The target is the sulfur carrier protein TusA from Gilliamella.

Target sequence: MKADKELNTTGLRCPEPIMMVRKTMRELAVGQVLLVIADDLATTRDIPSFCRHMDHELLSSQIECPPFYYWIKKMH

Starting nanobody, numbered sequentially along the chain: QVQLQESGGGLVQPGGSLRLSCAASGSVSSIDLYGWYRQPPGKQREWVATILDYGSTIYADSVKGRFAISRDNAKNTVYLQMNDLKPEDTAVYYCNARMFLSSSWGQGTQVTVSS

Predicted starting complex, target first:
């Protein structure tokens, strides 16, 4: 799956990864996909929660082992 | 399904180089990214490098500048060029392919860095 933008947050810890995700999502056009790469376990809760709260679509995630990968579609 | 076969491991002296290969077969067009991981003796498996299907690469800090991940799409093969090897690079190296809803792992290849 191809992303329109990549955001590498490896090495960062809560709250920095989710803050960067929010900032980066504001830069996208509706319909674009952000790939987030993270190694903070908190992102396994924070990113799905962010997507639900902000009404963005979490298309897929790969969280079996670090790094974690999240594909987020901008919906509005 | 995707099957992965690693090769290229071996014994090398500190400061030396090796190139690992990972040949992919099966549903290779569905692969979103490849990764290299390693498991040092007595430790948990750790991430080394990632290459995305459009060519972007990402490295763990411990290998940045010494290792290079690359791929040959015509051969469905991913490489890990390892330079300036150190004893702490000793590990079983695993190739991983991640698809939209699943992933596949290779069997691993042993790299030993010792004088």
């Amino acid at each position: 799956m191809k992303a329109d933008k990549e955001l590498n947050t490896t090495g960062l810890r809560c709250p920095e990864p989710i803050m960067m995700v929010r900032k980066t999502m504001r830069e996208l056009a509706v319909g674009q996909v952000l790939l987030v790469i993270a190694d903070d376990l908190a992102t396994t809760r924070d990113i799905p929660s962010f997507c639900r709260h902000m009404d963005h679509e979490l298309l897929s995630s790969q969280i079996e082992c670090p790094p974690f990968y999240y594909w987020i579609k901008k919906m509005h | 399904q995707v099957q992965l076969q690693e090769s290229g491991g071996g014994l090398v002296q500190p400061g030396g180089s090796l190139r690992l290969s990972c040949a992919a077969s099966g549903s290779v067009s569905s692969i979103d990214l490849y990764g290299w991981y390693r498991q040092p003796p007595g430790k948990q498996r750790e991430w080394v490098a990632t290459i995305l299907d459009y060519g972007s690469t990402i490295y763990a800090d411990s290998v940045k500048g010494r290792f290079a991940i690359s791929r040959d799409n015509a051969k469905n093969t991913v490489y890990l060029q390892m330079n300036d090897l150190k004893p702490e690079d000793t590990a079983v190296y695993y190739c991983n392919a991640r698809m939209f809803l699943s992933s596949s792992w290779g069997q691993g290849t042993q790299v030993t860095v010792s004088s």

All structures and binding effects described here are predicted by computation, and none has been measured.

The first design changes the binder's Tyr54 to Leu, in CDR2. Under this substitution, predicted affinity for the target goes up. Tyrosine lies against the target's Glu6 and hydrogen-bonds to it. Leucine keeps the packing and bonds through its backbone instead, so a smaller aliphatic side chain seems sufficient here. This becomes the working design.

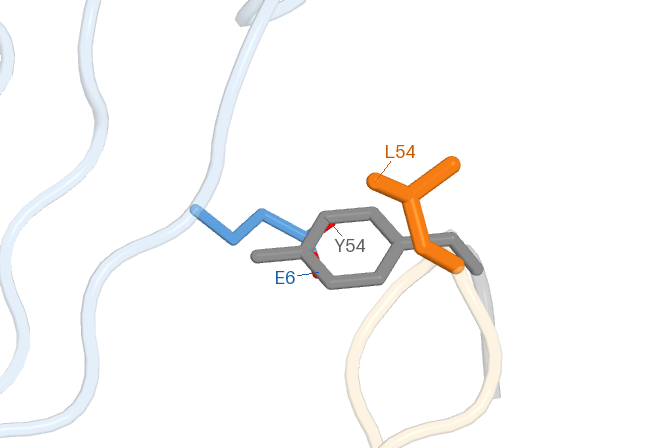
Tyr54 to Leu beside target Glu6, with the old binder laid onto the new pose, the old side chain gray, the new one orange and target residues blue. The close-ups each come from a single predicted structure, whose polar contacts are dashed; a bond that most other predictions lack is treated as absent in the text.

Once Arg98 to Thr is adopted in CDR3, the binder is predicted to bind about as before. Arginine forms a salt bridge with the target's Glu64, hydrogen-bonds to Gln62 and rests on Tyr69, whereas threonine only leans against Gln62. The binder's Asp32 also trades its hydrogen bond to target Trp71 for contacts with Met1. Either the salt bridge is worth little or this shift compensates. Arg98 stays.

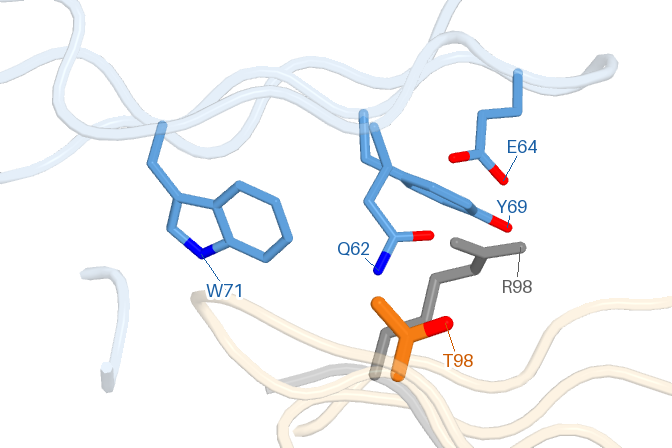
Arg98 to Thr, with target Gln62, Glu64, Tyr69 and Trp71.

Next, Ile58 to Tyr in CDR2 versus the working design: the variant is predicted to bind far more weakly. Isoleucine fits against the target's Asn8, Thr10 and Ile37. With tyrosine, no reliable complex emerges, possibly because the ring is too large for that spot. Ile58 is kept.

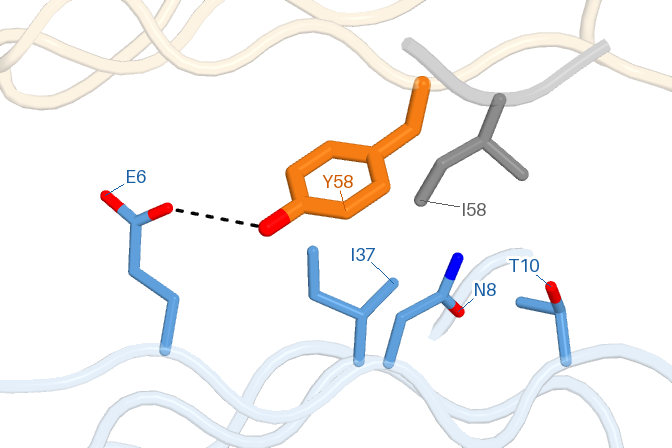
Ile58 to Tyr, with target Glu6, Asn8, Thr10 and Ile37.

Versus the working design, a variant combining Leu54 to Ile and Ile58 to Asn is predicted to be a much weaker binder. Its placement on the target is uncertain. Branching near the backbone at 54 might disturb the bond to target Glu6, or a polar amide at 58 might suit target Ile37 poorly. The effects cannot be separated, and both substitutions are dropped.

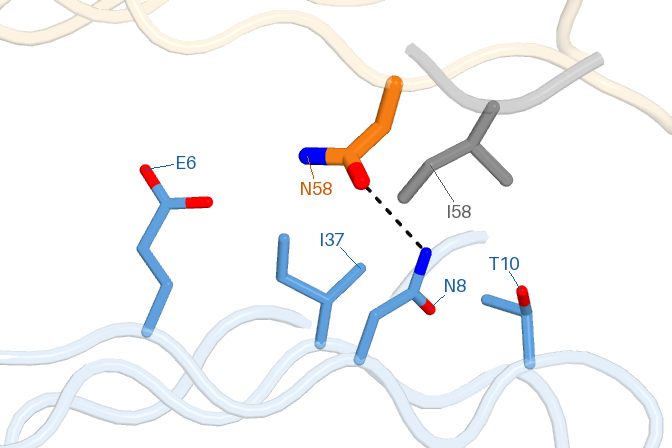
Ile58 to Asn, with target Glu6, Asn8, Thr10 and Ile37.

For the binder in complex with the target, Leu52 to Tyr with Ile58 to Pro is predicted to reduce affinity sharply. Both original CDR2 side chains touch the target's Ile37, and Leu52 also meets Glu6. The variant has no dependable pose. Tyrosine adds bulk and a hydroxyl, while proline constrains the backbone, and either could be responsible. Neither is kept.

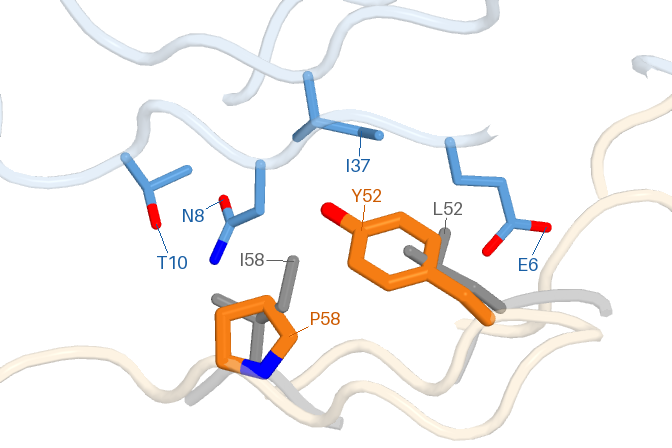
Leu52 to Tyr and Ile58 to Pro, with target Glu6, Asn8, Thr10 and Ile37.

Assuming the binder acquires Leu33 to Tyr in CDR1, the complex is expected to be far less stable. Leucine sits against the ring of the target's Tyr69. A larger, stiffer side chain may not fit there, though the variant docks too uncertainly to show a clash. Leu33 remains.

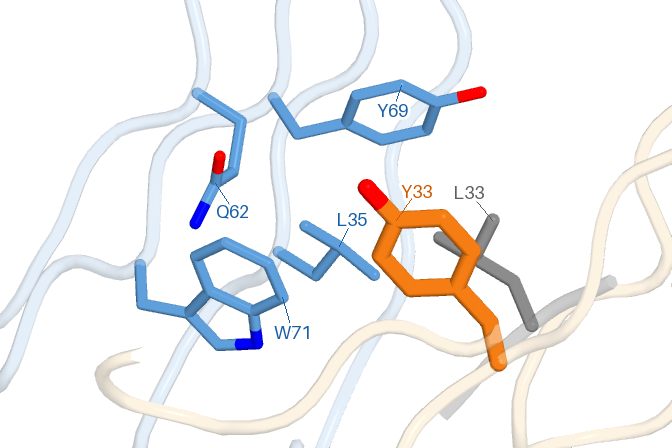
Leu33 to Tyr, with target Leu35, Gln62, Tyr69 and Trp71.

Under Leu52 to Asn, predicted affinity falls steeply. Leucine's contacts with the target's Glu6 and Ile37 give way to a complex that cannot be modelled with confidence. Asparagine is similar in size but polar, which suggests that this position needs a hydrophobic side chain. The working design is unchanged.

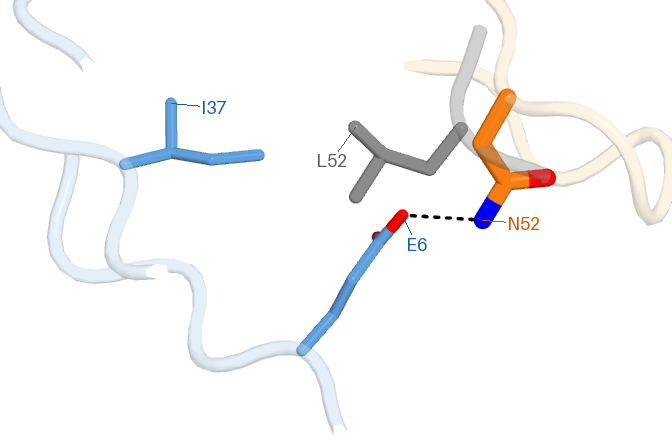
Leu52 to Asn, with target Glu6 and Ile37.

Once Leu52 to Phe is adopted, the binder is expected to hold the target about as tightly as before. The ring keeps the contacts with target Glu6 and Ile37 and reaches Leu35 as well. Nearby, the binder loses Thr50's packing with Tyr69, Asp53's backbone bond to Glu6 and Ile58's contact with Ile37. Hydrophobic bulk seems tolerated, at some cost to its neighbours. Leu52 stays.

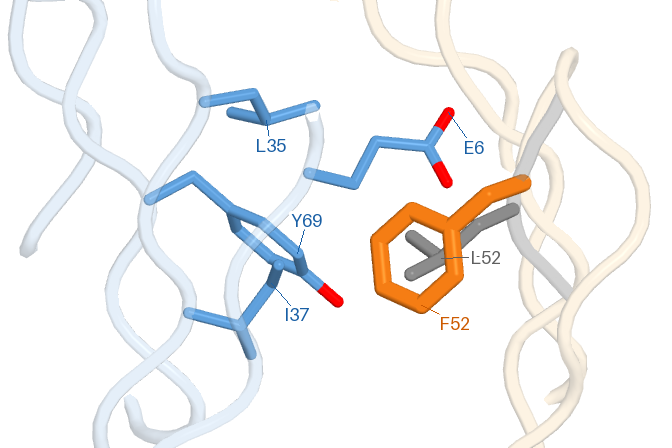
Leu52 to Phe, with target Glu6, Leu35, Ile37 and Tyr69.

Now Ser56 to Thr in CDR2 with Met99 to Ser in CDR3, versus the working design: the variant is predicted to bind much more tightly. Ser56 has no consistent partner, but threonine hydrogen-bonds to the target's Glu6. Position 99 keeps its backbone bond to target Gln62, while the binder's Phe100 stops packing against Ser60. The new bond is a plausible contributor, although neither substitution is tested alone. Both enter the working design.

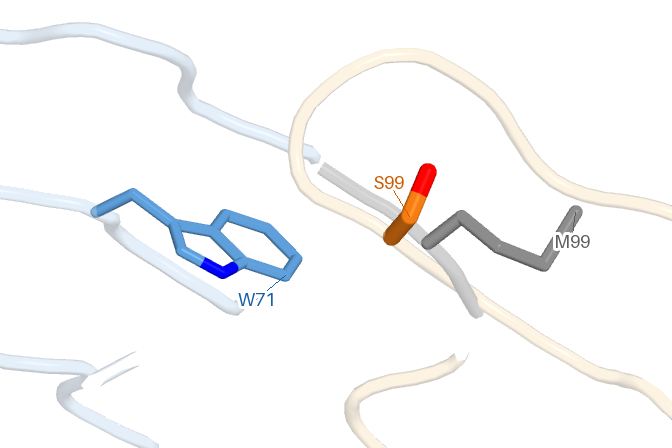
Met99 to Ser, with target Trp71.

Versus this working design, the Phe100 to Thr variant in CDR3 is predicted to be the stronger binder. Threonine retains the contacts with the target's Met1 and Trp71 and the backbone bond to Ser60, and it also nestles against Ser60. The binder's Asp32 gains a bond to the backbone of target Met1. A compact, branched side chain may let the loop settle more closely. Thr100 is carried forward.

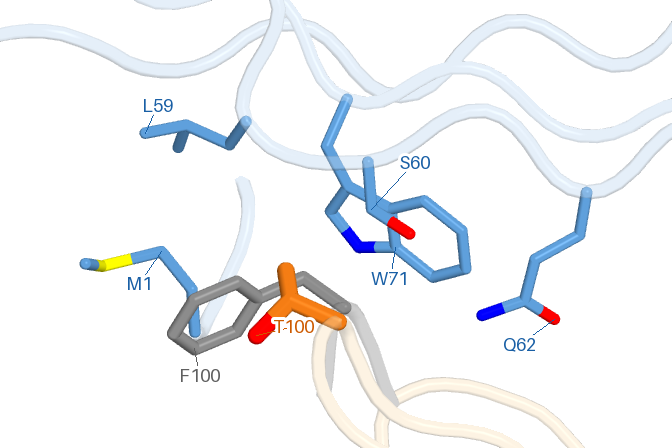
Phe100 to Thr, with target Met1, Leu59, Ser60, Gln62 and Trp71.

In the modelled complex, Ile31 to Phe in CDR1 with Thr100 to Asp is an affinity-reducing change. Position 31 keeps its backbone bond to the target's Lys2. Aspartate bonds to the backbone of target Met1 but gives up packing with Ser60. The binder's Asp32 switches from Met1 to Ala3, and Leu52 loses touch with Leu35. A charge beside target Trp71 may be costly, but Phe31 could also matter. Neither is retained.

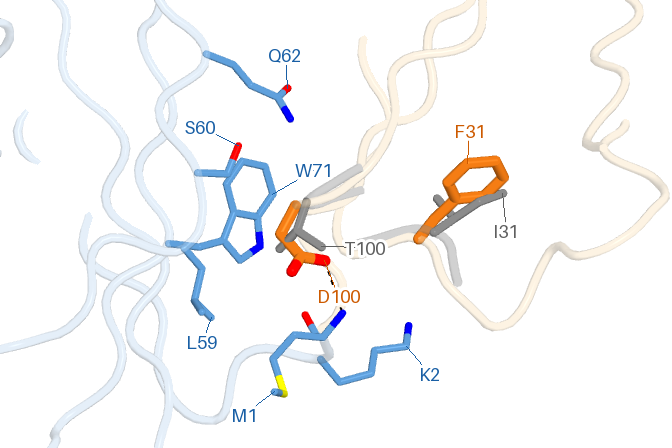
Ile31 to Phe and Thr100 to Asp, with target Met1, Lys2, Leu59, Ser60, Gln62 and Trp71.

Assuming the binder acquires Ser99 to Gly and Thr100 to Asn, the complex is expected to be less stable. Glycine preserves the backbone bond to the target's Gln62. Asparagine bonds to the backbone of target Met1 but no longer packs with Met1 or Ser60. The binder's Asp32 again moves to Ala3, and Ser29 loses its backbone bond to Lys2. Poorer packing or a more flexible loop could explain the decline. Ser99 and Thr100 stay.

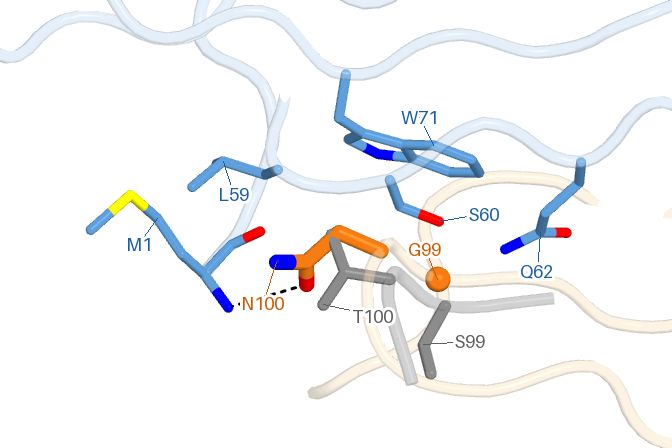
Ser99 to Gly and Thr100 to Asn, with target Met1, Leu59, Ser60, Gln62 and Trp71.

Under Asp53 to Ala in CDR2, computed affinity goes down. The backbone bond to the target's Glu6 survives, but the salt bridge and packing with Lys2 disappear, as does the bond from the binder's Asp32 to target Met1. The negative charge probably helps hold the target's N-terminal segment. Asp53 is kept.

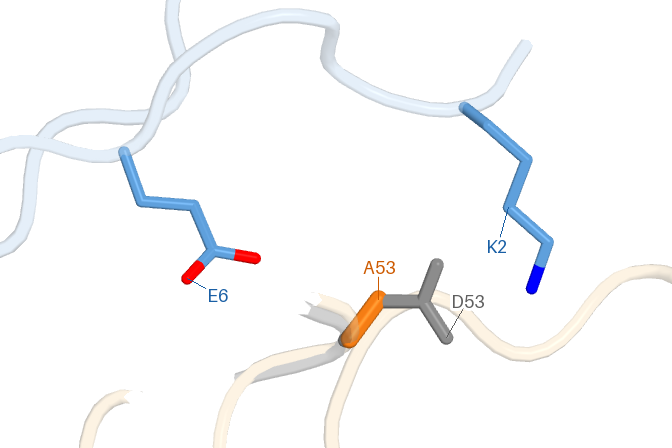
Asp53 to Ala, with target Lys2 and Glu6.

Once Ile58 to Thr and Thr100 to Val are adopted, the binder is predicted to bind more tightly. Thr58 still meets the target's Asn8 and Ile37 and now hydrogen-bonds to Thr10. Val100 keeps its contacts with target Met1 and Trp71 and its backbone bond to Ser60, while its packing shifts from Ser60 to Leu59. The binder's Asp32 loses its bond to Met1. Each new side chain seems well matched to its neighbours, so the credit cannot be assigned. Both join the working design.

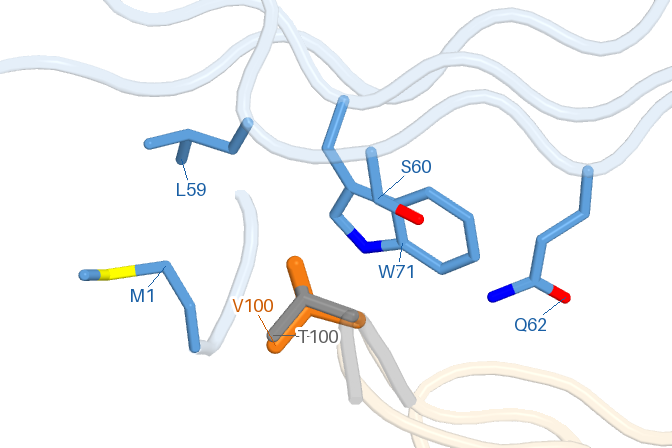
Thr100 to Val, with target Met1, Leu59, Ser60, Gln62 and Trp71.

Then Ser102 to Leu in CDR3 versus the working design: the two are predicted to bind about equally. Either side chain only grazes the target's Gln62, so the extra hydrophobic surface probably has little to bury against. Ser102 remains.

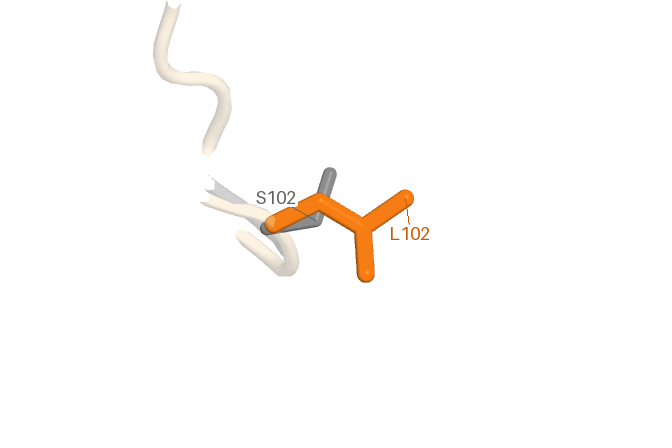
Ser102 to Leu, with no target residue near enough to be drawn.

Versus the working design, the Asp32 to Trp variant in CDR1 is expected to be a far weaker binder. Aspartate lies against the target's Trp71 and hydrogen-bonds to it. Tryptophan spreads across target Lys2, Ala3, Val33 and Trp71 but loses that bond. The broader contact apparently cannot make up for the missing polar interaction or the added bulk. Asp32 stays.

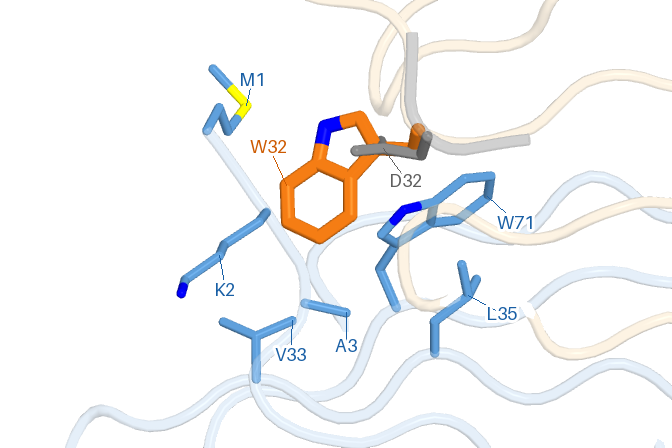
Asp32 to Trp, with target Met1, Lys2, Ala3, Val33, Leu35 and Trp71.

For the modelled complex, Gly55 to Ser in CDR2 is a strongly affinity-reducing change. Both residues merely brush the target's Glu6, so direct contact does not explain it. The binder does lose Ser29's backbone bond to target Lys2 and Thr58's packing with Asn8. Glycine may permit a turn that serine strains, and it is kept.

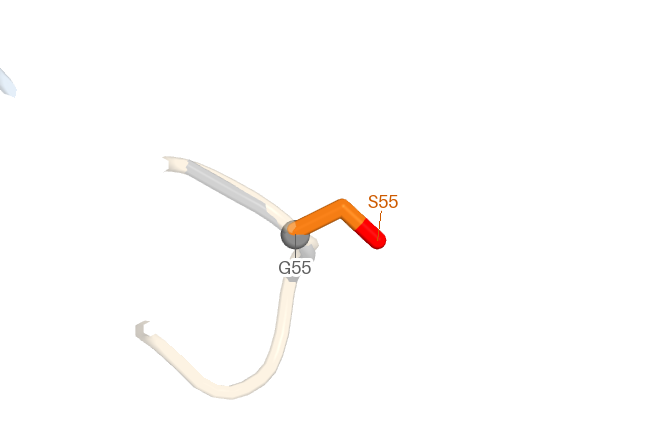
Gly55 to Ser, with no target residue within drawing range.

Assuming the binder acquires Thr58 to Ala, the complex is expected to be about as stable as before. Alanine only skims the target's Asn8, Thr10 and Ile37 and cannot make threonine's hydrogen bond to Thr10. The binder's Thr57 gains a backbone bond to Asn8, which may compensate. The Thr10 bond thus looks dispensable, though Thr58 stays.

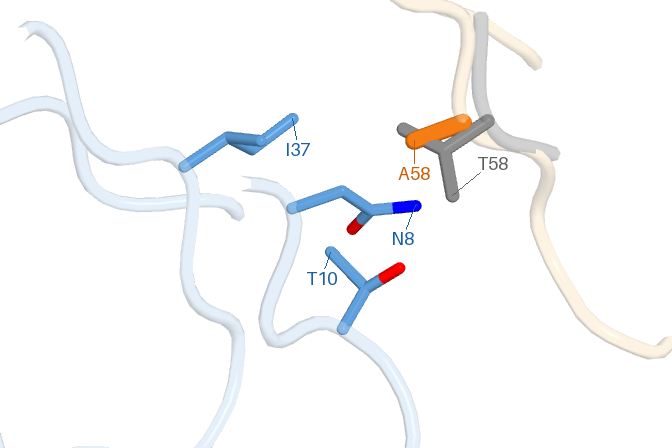
Thr58 to Ala, with target Asn8, Thr10 and Ile37.

Under Leu52 to Asn with Ser102 to Asn, predicted affinity drops sharply. Leu52 rests against the target's Glu6 and Leu35, while Ser102 hardly reaches Gln62. The variant yields no trustworthy binding arrangement. Asn52 alone has a similar effect earlier, making it the likelier cause. Both substitutions are discarded.

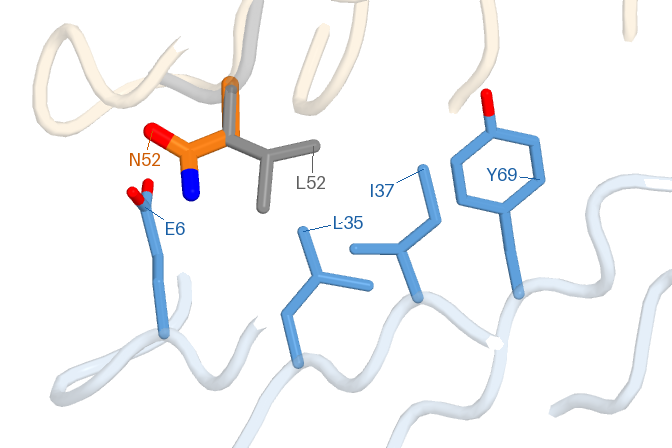
Leu52 to Asn, with the variant laid onto the earlier design's pose beside target Glu6, Leu35, Ile37 and Tyr69.

The best design overall carries Tyr54 to Leu, Ser56 to Thr, Ile58 to Thr, Met99 to Ser and Phe100 to Val. It has a confidently modelled interface and is predicted to bind far more tightly than the starting nanobody.

Final sequence: QVQLQESGGGLVQPGGSLRLSCAASGSVSSIDLYGWYRQPPGKQREWVATILDLGTTTYADSVKGRFAISRDNAKNTVYLQMNDLKPEDTAVYYCNARSVLSSSWGQGTQVTVSS

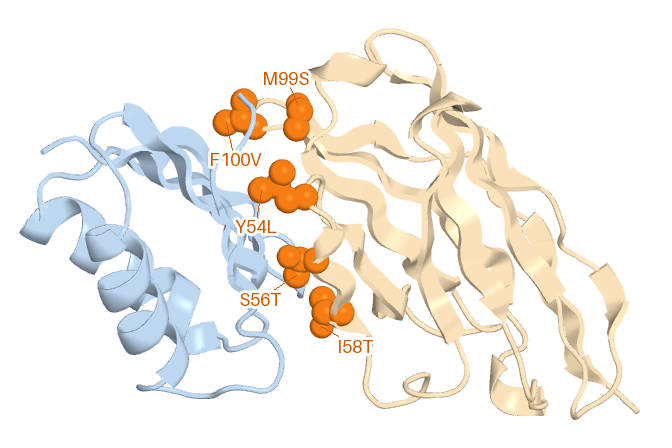
The whole final complex, with the target pale blue, the binder pale orange and the side chains that differ from the start as orange spheres.

The predictions favor a binder that meets TusA's strands with backbone hydrogen bonds and modestly sized side chains. In CDR2, Asp53, Leu54 and Thr56 gather around the target's Glu6, with the acid at 53 pairing with Lys2. Position 52 favors a hydrophobic residue, leucine or phenylalanine, and position 55 favors glycine. Position 58 accepts isoleucine, threonine or alanine.

In CDR1, the predictions favor Asp32 bonded to the target's Trp71 and Leu33 against Tyr69 and Trp71. In CDR3, the backbones of 99 and 100 bond to target Gln62 and Ser60, and position 100 does best with a small branched residue, threonine or valine. Positions 98 and 102 tolerate the single substitutions tried.

The predictions disfavor large aromatics at 32, 33 and 58, asparagine at 52, serine at 55 and loss of the charge at 53. Aspartate and asparagine at 100 also look unpromising, though each appears only alongside another substitution.